User: A tyrosine on a target strand, with phenylalanines nearby, marks this site on thiamine diphosphokinase from an unclassified Wolbachia. The binder is an antibody Fv.

Target sequence: MPSIVTGITGGAIDHILQNINIFLSTGSIFYTPSPPMVGYTLQKGITHFFSLPKNTKISLLGIPRAQISTKGLKWELHLSNLAFPGKNSCFNRSLGNKVSVEVHSGICLAMIYLETVDDAARHHVRQVKK

Starting binder: VH: EVQLVESGGGLVQPGGSLRLSCAASGYLFIMAAINWVRQAPGKGLEWVGDINFYFGVTNYNQNFKDRFTISRDKSKNTAYLQMNSLRAEDTAVYYCARTDNVVVGGELEYYWGQGTLVTVSS VL: DIQMTQSPSSLSASVGDRVTITCRASESSGDSRFSSLNWFQQKPGKAPKLLIYSTKYLQSGVPSRFSGSGSGTDFTLTISSLQPEDFATYYCHQLSIDLEAFGQGTKVEIK

Folding the sequences together gives this model.
Amino acid sequence: MPSIVTGITGGAIDHILQNINIFLSTGSIFYTPSPPMVGYTLQKGITHFFSLPKNTKISLLGIPRAQISTKGLKWELHLSNLAFPGKNSCFNRSLGNKVSVEVHSGICLAMIYLETVDDAARHHVRQVKK
Amino acid sequence: EVQLVESGGGLVQPGGSLRLSCAASGYLFIMAAINWVRQAPGKGLEWVGDINFYFGVTNYNQNFKDRFTISRDKSKNTAYLQMNSLRAEDTAVYYCARTDNVVVGGELEYYWGQGTLVTVSS
Amino acid sequence: DIQMTQSPSSLSASVGDRVTITCRASESSGDSRFSSLNWFQQKPGKAPKLLIYSTKYLQSGVPSRFSGSGSGTDFTLTISSLQPEDFATYYCHQLSIDLEAFGQGTKVEIK
Repeated sequence: MPSIVTGITGGAIDHILQNINIFLSTGSIFYTPSPPMVGYTLQKGITHFFSLPKNTKISLLGIPRAQISTKGLKWELHLSNLAFPGKNSCFNRSLGNKVSVEVHSGICLAMIYLETVDDAARHHVRQVKK
Repeated sequence: EVQLVESGGGLVQPGGSLRLSCAASGYLFIMAAINWVRQAPGKGLEWVGDINFYFGVTNYNQNFKDRFTISRDKSKNTAYLQMNSLRAEDTAVYYCARTDNVVVGGELEYYWGQGTLVTVSS
Repeated sequence: DIQMTQSPSSLSASVGDRVTITCRASESSGDSRFSSLNWFQQKPGKAPKLLIYSTKYLQSGVPSRFSGSGSGTDFTLTISSLQPEDFATYYCHQLSIDLEAFGQGTKVEIK
């Protein structure tokens, strides 16, 4: 059963980090209203596809580590090692075609920025259950 | 669970136009894509194109891009396939199918409608 | 332009048989790491049903007698012990960033 957790706006950074830790450990999808964005936990061994308008902001983070490859981004990754702490792909941009992200190993958090809070809230929140 | 209902099929003359609807009941995830897939009688499946429902971004099979247009109406939770300049070879059952192409909980959600028949003949 | 060719086009088999269906992409259109290969089952008069996603992962509710394997341009669906409900047509399906295609199908019939 998929799980979605609404984020904490204006919250303390340590609570934000702990919420992300919980999301990644449960395979959750999460949403924040400010800025409006949705986060996906991308699973190893699977290629994920996103159909995004041109110039959509997307960040890819390995937490704690991931090796990934991408297509459809302004700054492509090819068997690239991401890590927290370490190097990640923040504020990348979609090119207007489908974006693909393949996770070769580890855990990758994809954060996709949305147009408005109302649109995000209307299309997409599921409760996280433990 | 998401249910999809296609409608708008029927008999149309060559050169004519027809608009198919794919009404979704239930929640569409923000990355959900609605796909149009057709199947001619006795033949296999042929992908026509898709649309991301939230963003409205479309992708097309090159064979159809000049004659077919995919759109959606968010207020009606419905995707459309506009078919123009129809030919006999466009006769098929047209399915809509929904997937977000994101695996959650060890499952890739992929839901199909029941299909709607389009017959193109004189 | 991508074509997915399944082999065989049809086969006859008995309950309990091991069945193997292959799927080959006719075009090496780029890095296979940027694509996803799925398998669908379709019974007459019904919409297709997803069996296997991303080459080898079973969809929820799909019996363990189904398995998938492969890499590059060559992929296989295997049914380890055919059951009466498995008589159907099977399609491979490739999704990539700008291409999506189905194989022509493999009809599995009762012998």

How should I read what follows?

Model: Every structure and effect on binding is a model's estimate, not a measurement. HC and LC mark the binder's heavy and light chains, and numbering runs sequentially along each.

User: The first variant is HC D100H/LC F34L. HC D100 has no stable contact, and LC F34 lies against target S69, T70 and K71. What happens?

Model: Predicted binding is improved, making this the current lead. HC H100 rests against target Y40 and hydrogen-bonds to it, while LC L34 keeps the same neighbours. The histidine's ring and polar nitrogens plausibly suit that tyrosine, though neither edit is tested alone.

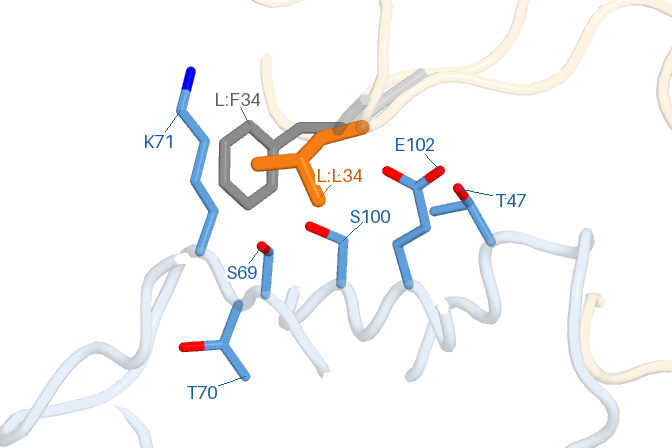
LC F34L near target S69, T70 and K71, with the old side chain gray, the new one orange and target residues blue. Each close-up shows one of several predicted models, with close polar atoms joined by dashes; the discussion ignores those that don't recur across predictions.

User: And HC L28P/HC M31Y/LC Y57I? HC L28 grazes target H124, HC M31 sits among target Y40, F50, L52 and I112, and LC Y57 meets target I46.

Model: Predicted binding is greatly reduced. HC P28 gains a backbone hydrogen bond to target H124, but HC Y31 leaves the hydrophobic cluster for target I4, and LC I57 makes only faint contact. A rigid ring may not fit where flexible methionine does.

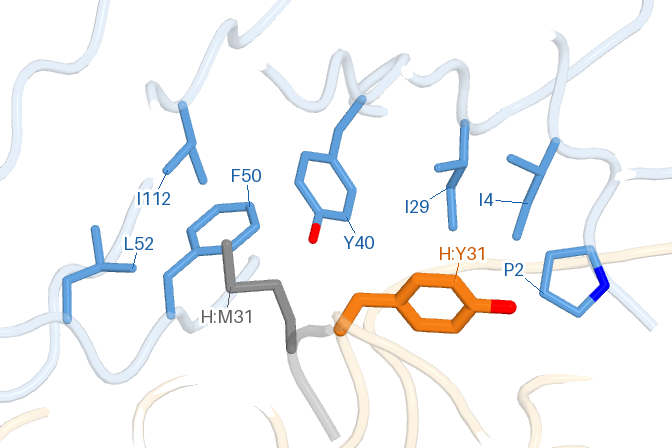
HC M31Y with target I4, Y40, F50, L52 and I112.

User: What about HC N52Q/HC V103L? HC N52 hydrogen-bonds to the target S51 backbone, and HC V103 touches target I46.

Model: Predicted binding is essentially unchanged, so the current lead stays. Both longer side chains keep their partners, although HC Q52 loses the hydrogen bond. The extra length seems to add little.

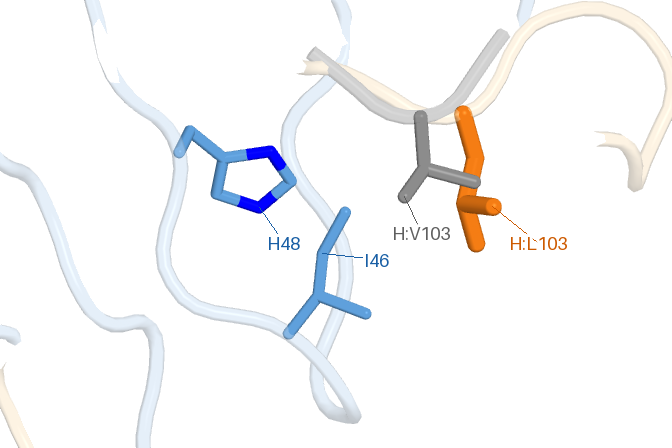
HC V103L beside target I46 and H48.

User: In HC Y27D/HC I30V, the tyrosine starts against target H123 and H124, and the isoleucine against target V38, L114 and A121.

Model: This leaves predicted binding about unchanged and is not kept. HC D27 has no lasting contact, while HC V30 retains target V38 and L114. The tyrosine apparently contributes little in this arrangement.

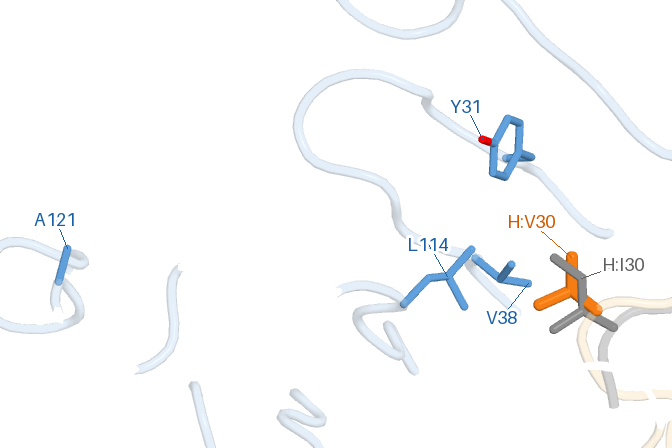
HC I30V with target V38, L114 and A121.

User: How does HC I30P/LC S35E fare? It replaces the same isoleucine, plus a serine that skims target T47 and F49.

Model: The pair is expected to enhance affinity and becomes the current lead. HC P30 keeps target V38 and L114, LC E35 meets target T47, and HC Y27 now hydrogen-bonds to target D118 and touches A121. Proline may shape the loop so that the tyrosine settles there.

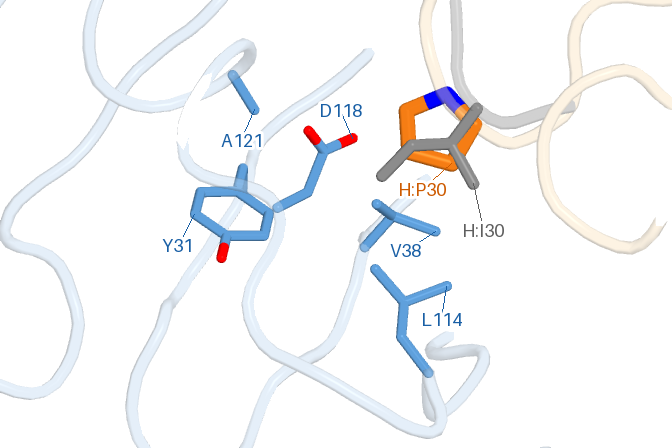
HC I30P with target V38, L114, D118 and A121.

User: Consider HC N101L/HC G105P/LC S36A. HC N101 contacts target H48 and F49, with a backbone hydrogen bond to H48. HC G105 has no regular partner, and LC S36 brushes target T47 and F49.

Model: Together they are expected to help, and all carry forward. HC L101 lies against target Y40 and F50, HC P105 reaches target Q43, and LC A36 just grazes target F49. HC Y27 also gains a hydrogen bond to target Y31. Leucine probably suits the aromatic patch, but the credit cannot be divided.

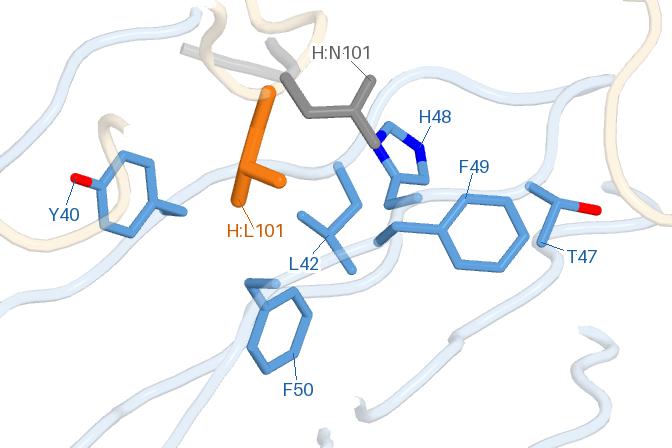
HC N101L with target Y40, H48, F49 and F50.

User: LC R33K/LC E35D keeps both charges. The old residues only lightly touch target E102 and T47, respectively.

Model: Predicted binding is reduced. LC D35 meets target F49 and forms a salt bridge with K71, which LC K33 grazes. However, HC Y27 and HC P30 lose target Y31. The local contacts don't explain that distant loss.

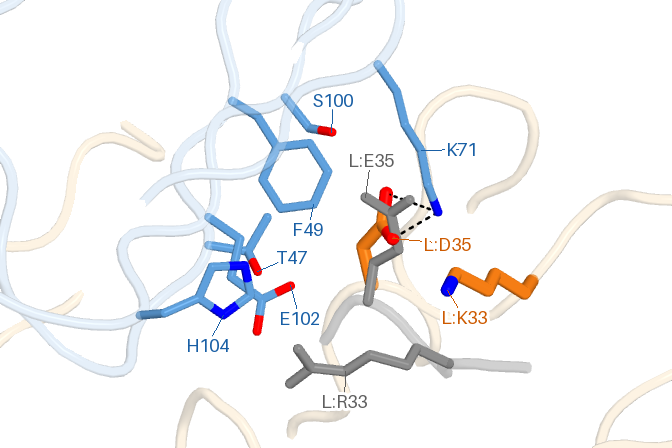
LC E35D and LC R33K near target T47, F49, K71 and E102.

User: What of HC N59Q/HC P105T? The asparagine hydrogen-bonds to target S51 and N97 and touches K98, and the proline rests on target Q43.

Model: This is expected to hurt. HC Q59 bonds to target K98 instead, and HC T105 only skims target M1 and G27. The shorter amide may fit its partners better, and proline may steady its loop.

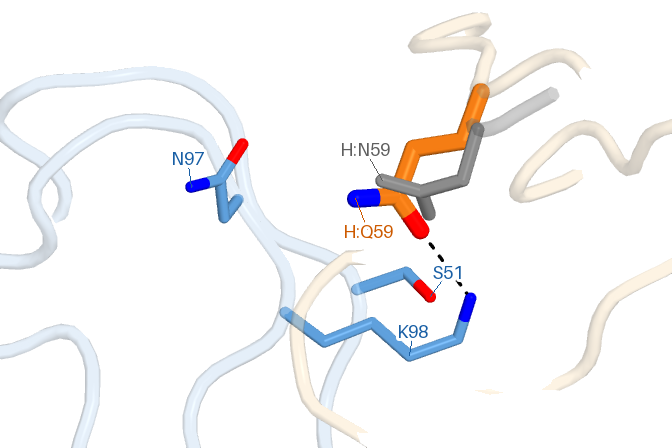
HC N59Q with target S51, N97 and K98.

User: HC H100S/LC I97A shrinks the histidine bonded to target Y40 and an isoleucine lying along target K71, K98, V99 and S100.

Model: It is expected to reduce affinity. HC S100 loses target Y40, and LC A97 keeps only target K71. New salt bridges to target K71 and K98 apparently cannot replace the lost packing and hydrogen bonding.

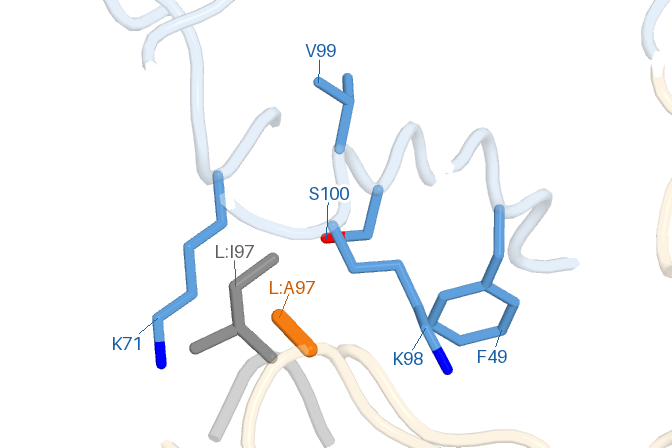
LC I97A with target K71, K98, V99 and S100.

User: And HC Y27H/HC Y54I? HC Y27 hydrogen-bonds to target Y31 and D118 and lies along A120, A121 and H124. HC Y54 contacts target L114 and D118 and bonds to the E115 and T116 backbone.

Model: Predicted binding is sharply reduced, and the pose shifts. HC H27 bonds to the target H124 backbone, HC I54 moves to target D119 and H123, and HC H100 loses target Y40. The tyrosines likely anchor the pose through both ring and hydroxyl.

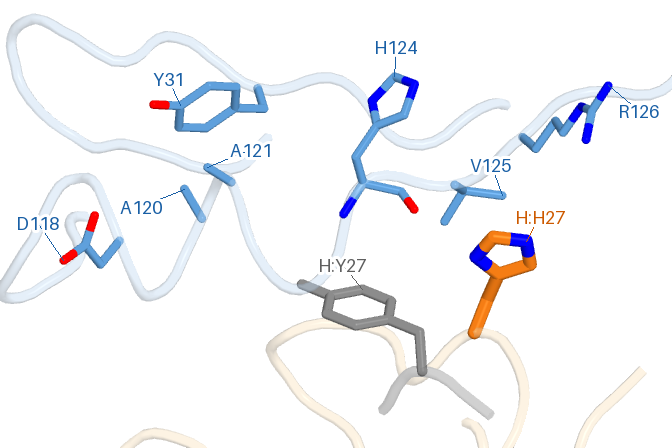
HC Y27H with target Y31, D118, A121 and H124.

User: HC Y27N/LC L95N changes that same HC Y27, along with a leucine against target F49.

Model: This is expected to hurt badly. HC N27 retains only target H124, and HC P30 loses target V38 and L114. LC N95 keeps target F49 and adds a hydrogen bond to K98. HC Y27 was dispensable earlier, but seems to matter once it bridges target Y31 and D118.

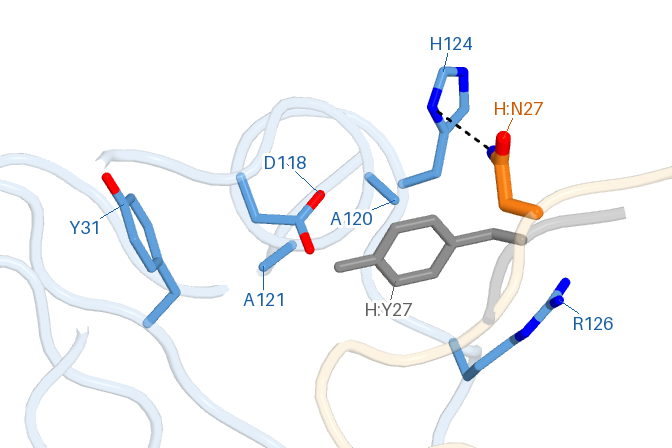
HC Y27N with target Y31, D118 and H124.

User: How about HC P30Q/LC L95E? The proline nestles against target Y31, V38 and L114, and the leucine against target F49.

Model: Expect a large reduction in affinity. HC Q30 trades its packing for a hydrogen bond to target D118, HC Y27 loses its bond to target Y31, and LC E95 stays by target F49. Both sites probably prefer nonpolar side chains.

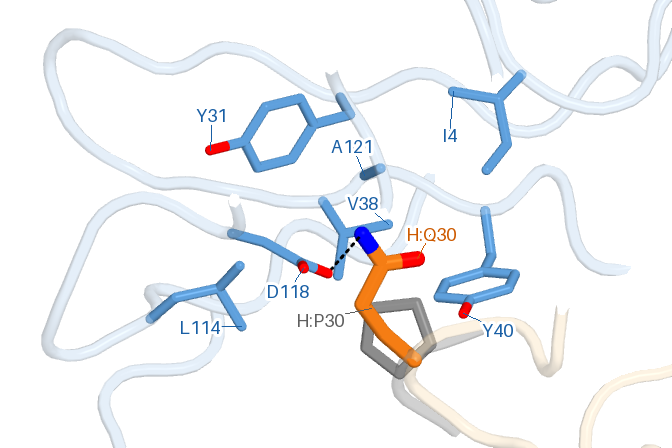
HC P30Q with target Y31, V38, L114 and D118.

User: In HC D50I/HC L101Y/LC L95E, HC D50 has no settled contact, HC L101 touches target Y40 and F50, and LC L95 touches target F49.

Model: Predicted binding is strongly reduced. HC I50 also finds no partner, while HC Y101 leaves its patch and joins LC E95 at target F49. HC Y27 loses its bonds to target Y31 and D118. Tyrosine may be too bulky for the leucine's place, though the glutamate could also be responsible.

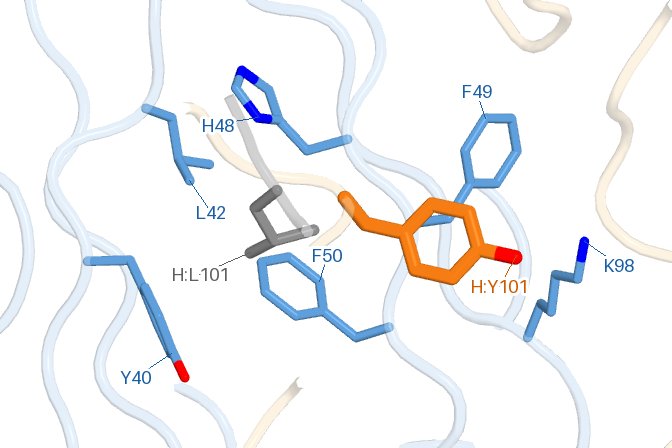
HC L101Y with target Y40, F49 and F50.

User: What does LC A36Y/LC L95V do? The alanine grazes target F49, and the leucine sits against it.

Model: It is expected to hurt considerably. Both new residues contact target F49, but HC H100 loses its bond to target Y40, and HC Y27 its bond to target Y31. Repacking around target F49 may displace the heavy chain.

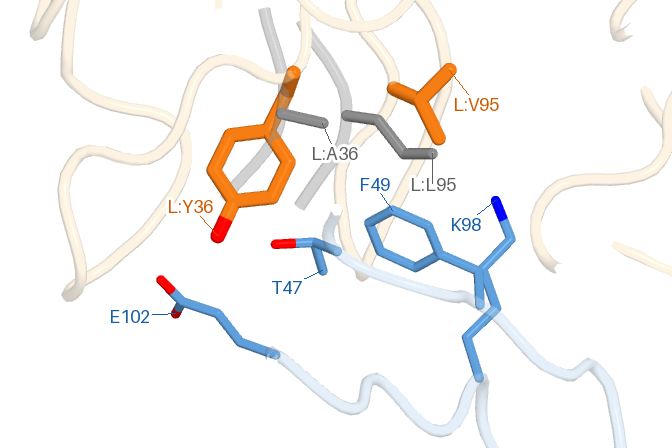
LC A36Y and LC L95V around target F49.

User: And HC Y54A/LC Y57W? HC Y54 holds the target loop from L114 to D118, while LC Y57 touches target G45 and I46 and bonds to the G45 backbone.

Model: The pair is expected to reduce affinity greatly. HC A54 merely brushes target D119, and HC Y27 loses target D118. LC W57 keeps the backbone bond but not the packing. Alanine presumably leaves the target loop unsupported.

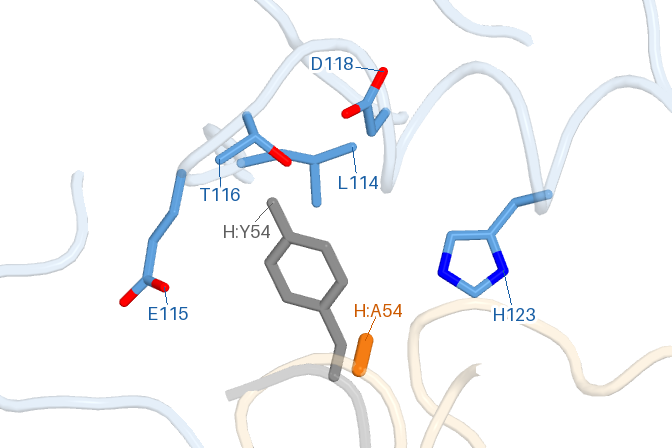
HC Y54A with target L114, E115, T116 and D118.

User: Which design is best overall?

Model: It is the current lead, carrying HC I30P/D100H/N101L/G105P and LC F34L/S35E/S36A. Its predicted binding is greatly improved over the start, and the modelled interface is confident.

Final binder: VH: EVQLVESGGGLVQPGGSLRLSCAASGYLFPMAAINWVRQAPGKGLEWVGDINFYFGVTNYNQNFKDRFTISRDKSKNTAYLQMNSLRAEDTAVYYCARTHLVVVPGELEYYWGQGTLVTVSS VL: DIQMTQSPSSLSASVGDRVTITCRASESSGDSRLEALNWFQQKPGKAPKLLIYSTKYLQSGVPSRFSGSGSGTDFTLTISSLQPEDFATYYCHQLSIDLEAFGQGTKVEIK

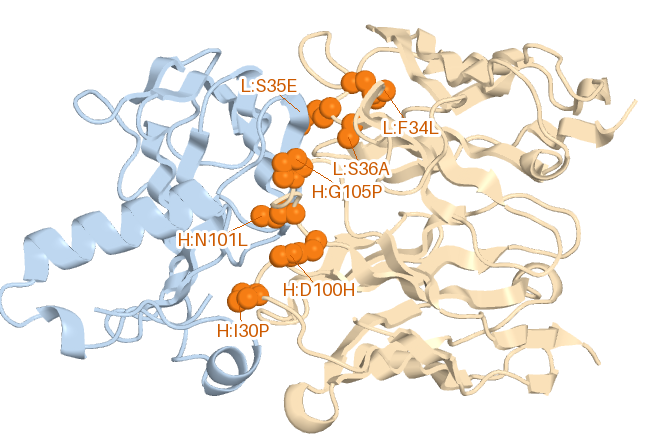
The whole final complex, with the target pale blue, the binder pale orange and side chains that differ from the start as orange spheres.

User: What does this target want from a binder?

Model: The predictions favor hydrophobic packing secured by well-placed hydrogen bonds. Around target Y40 and F50, that means flexible HC M31, aliphatic HC L101 and hydrogen-bonding HC H100. Around target Y31, L114 and D118, it means compact, nonpolar HC P30 with tyrosines at HC 27 and HC 54. HC N59 supplies a short amide for target S51 and N97. LC L95 covers target F49, LC I97 lies along target K98 to S100, and LC Y57 meets target G45 and I46.

They disfavor bulky rings at HC 31 and HC 101, smaller replacements for those anchoring tyrosines, a polar side chain at HC 30, changes at LC 95, and trading packing for salt bridges. Because every variant combines edits, each single-position preference remains an inference.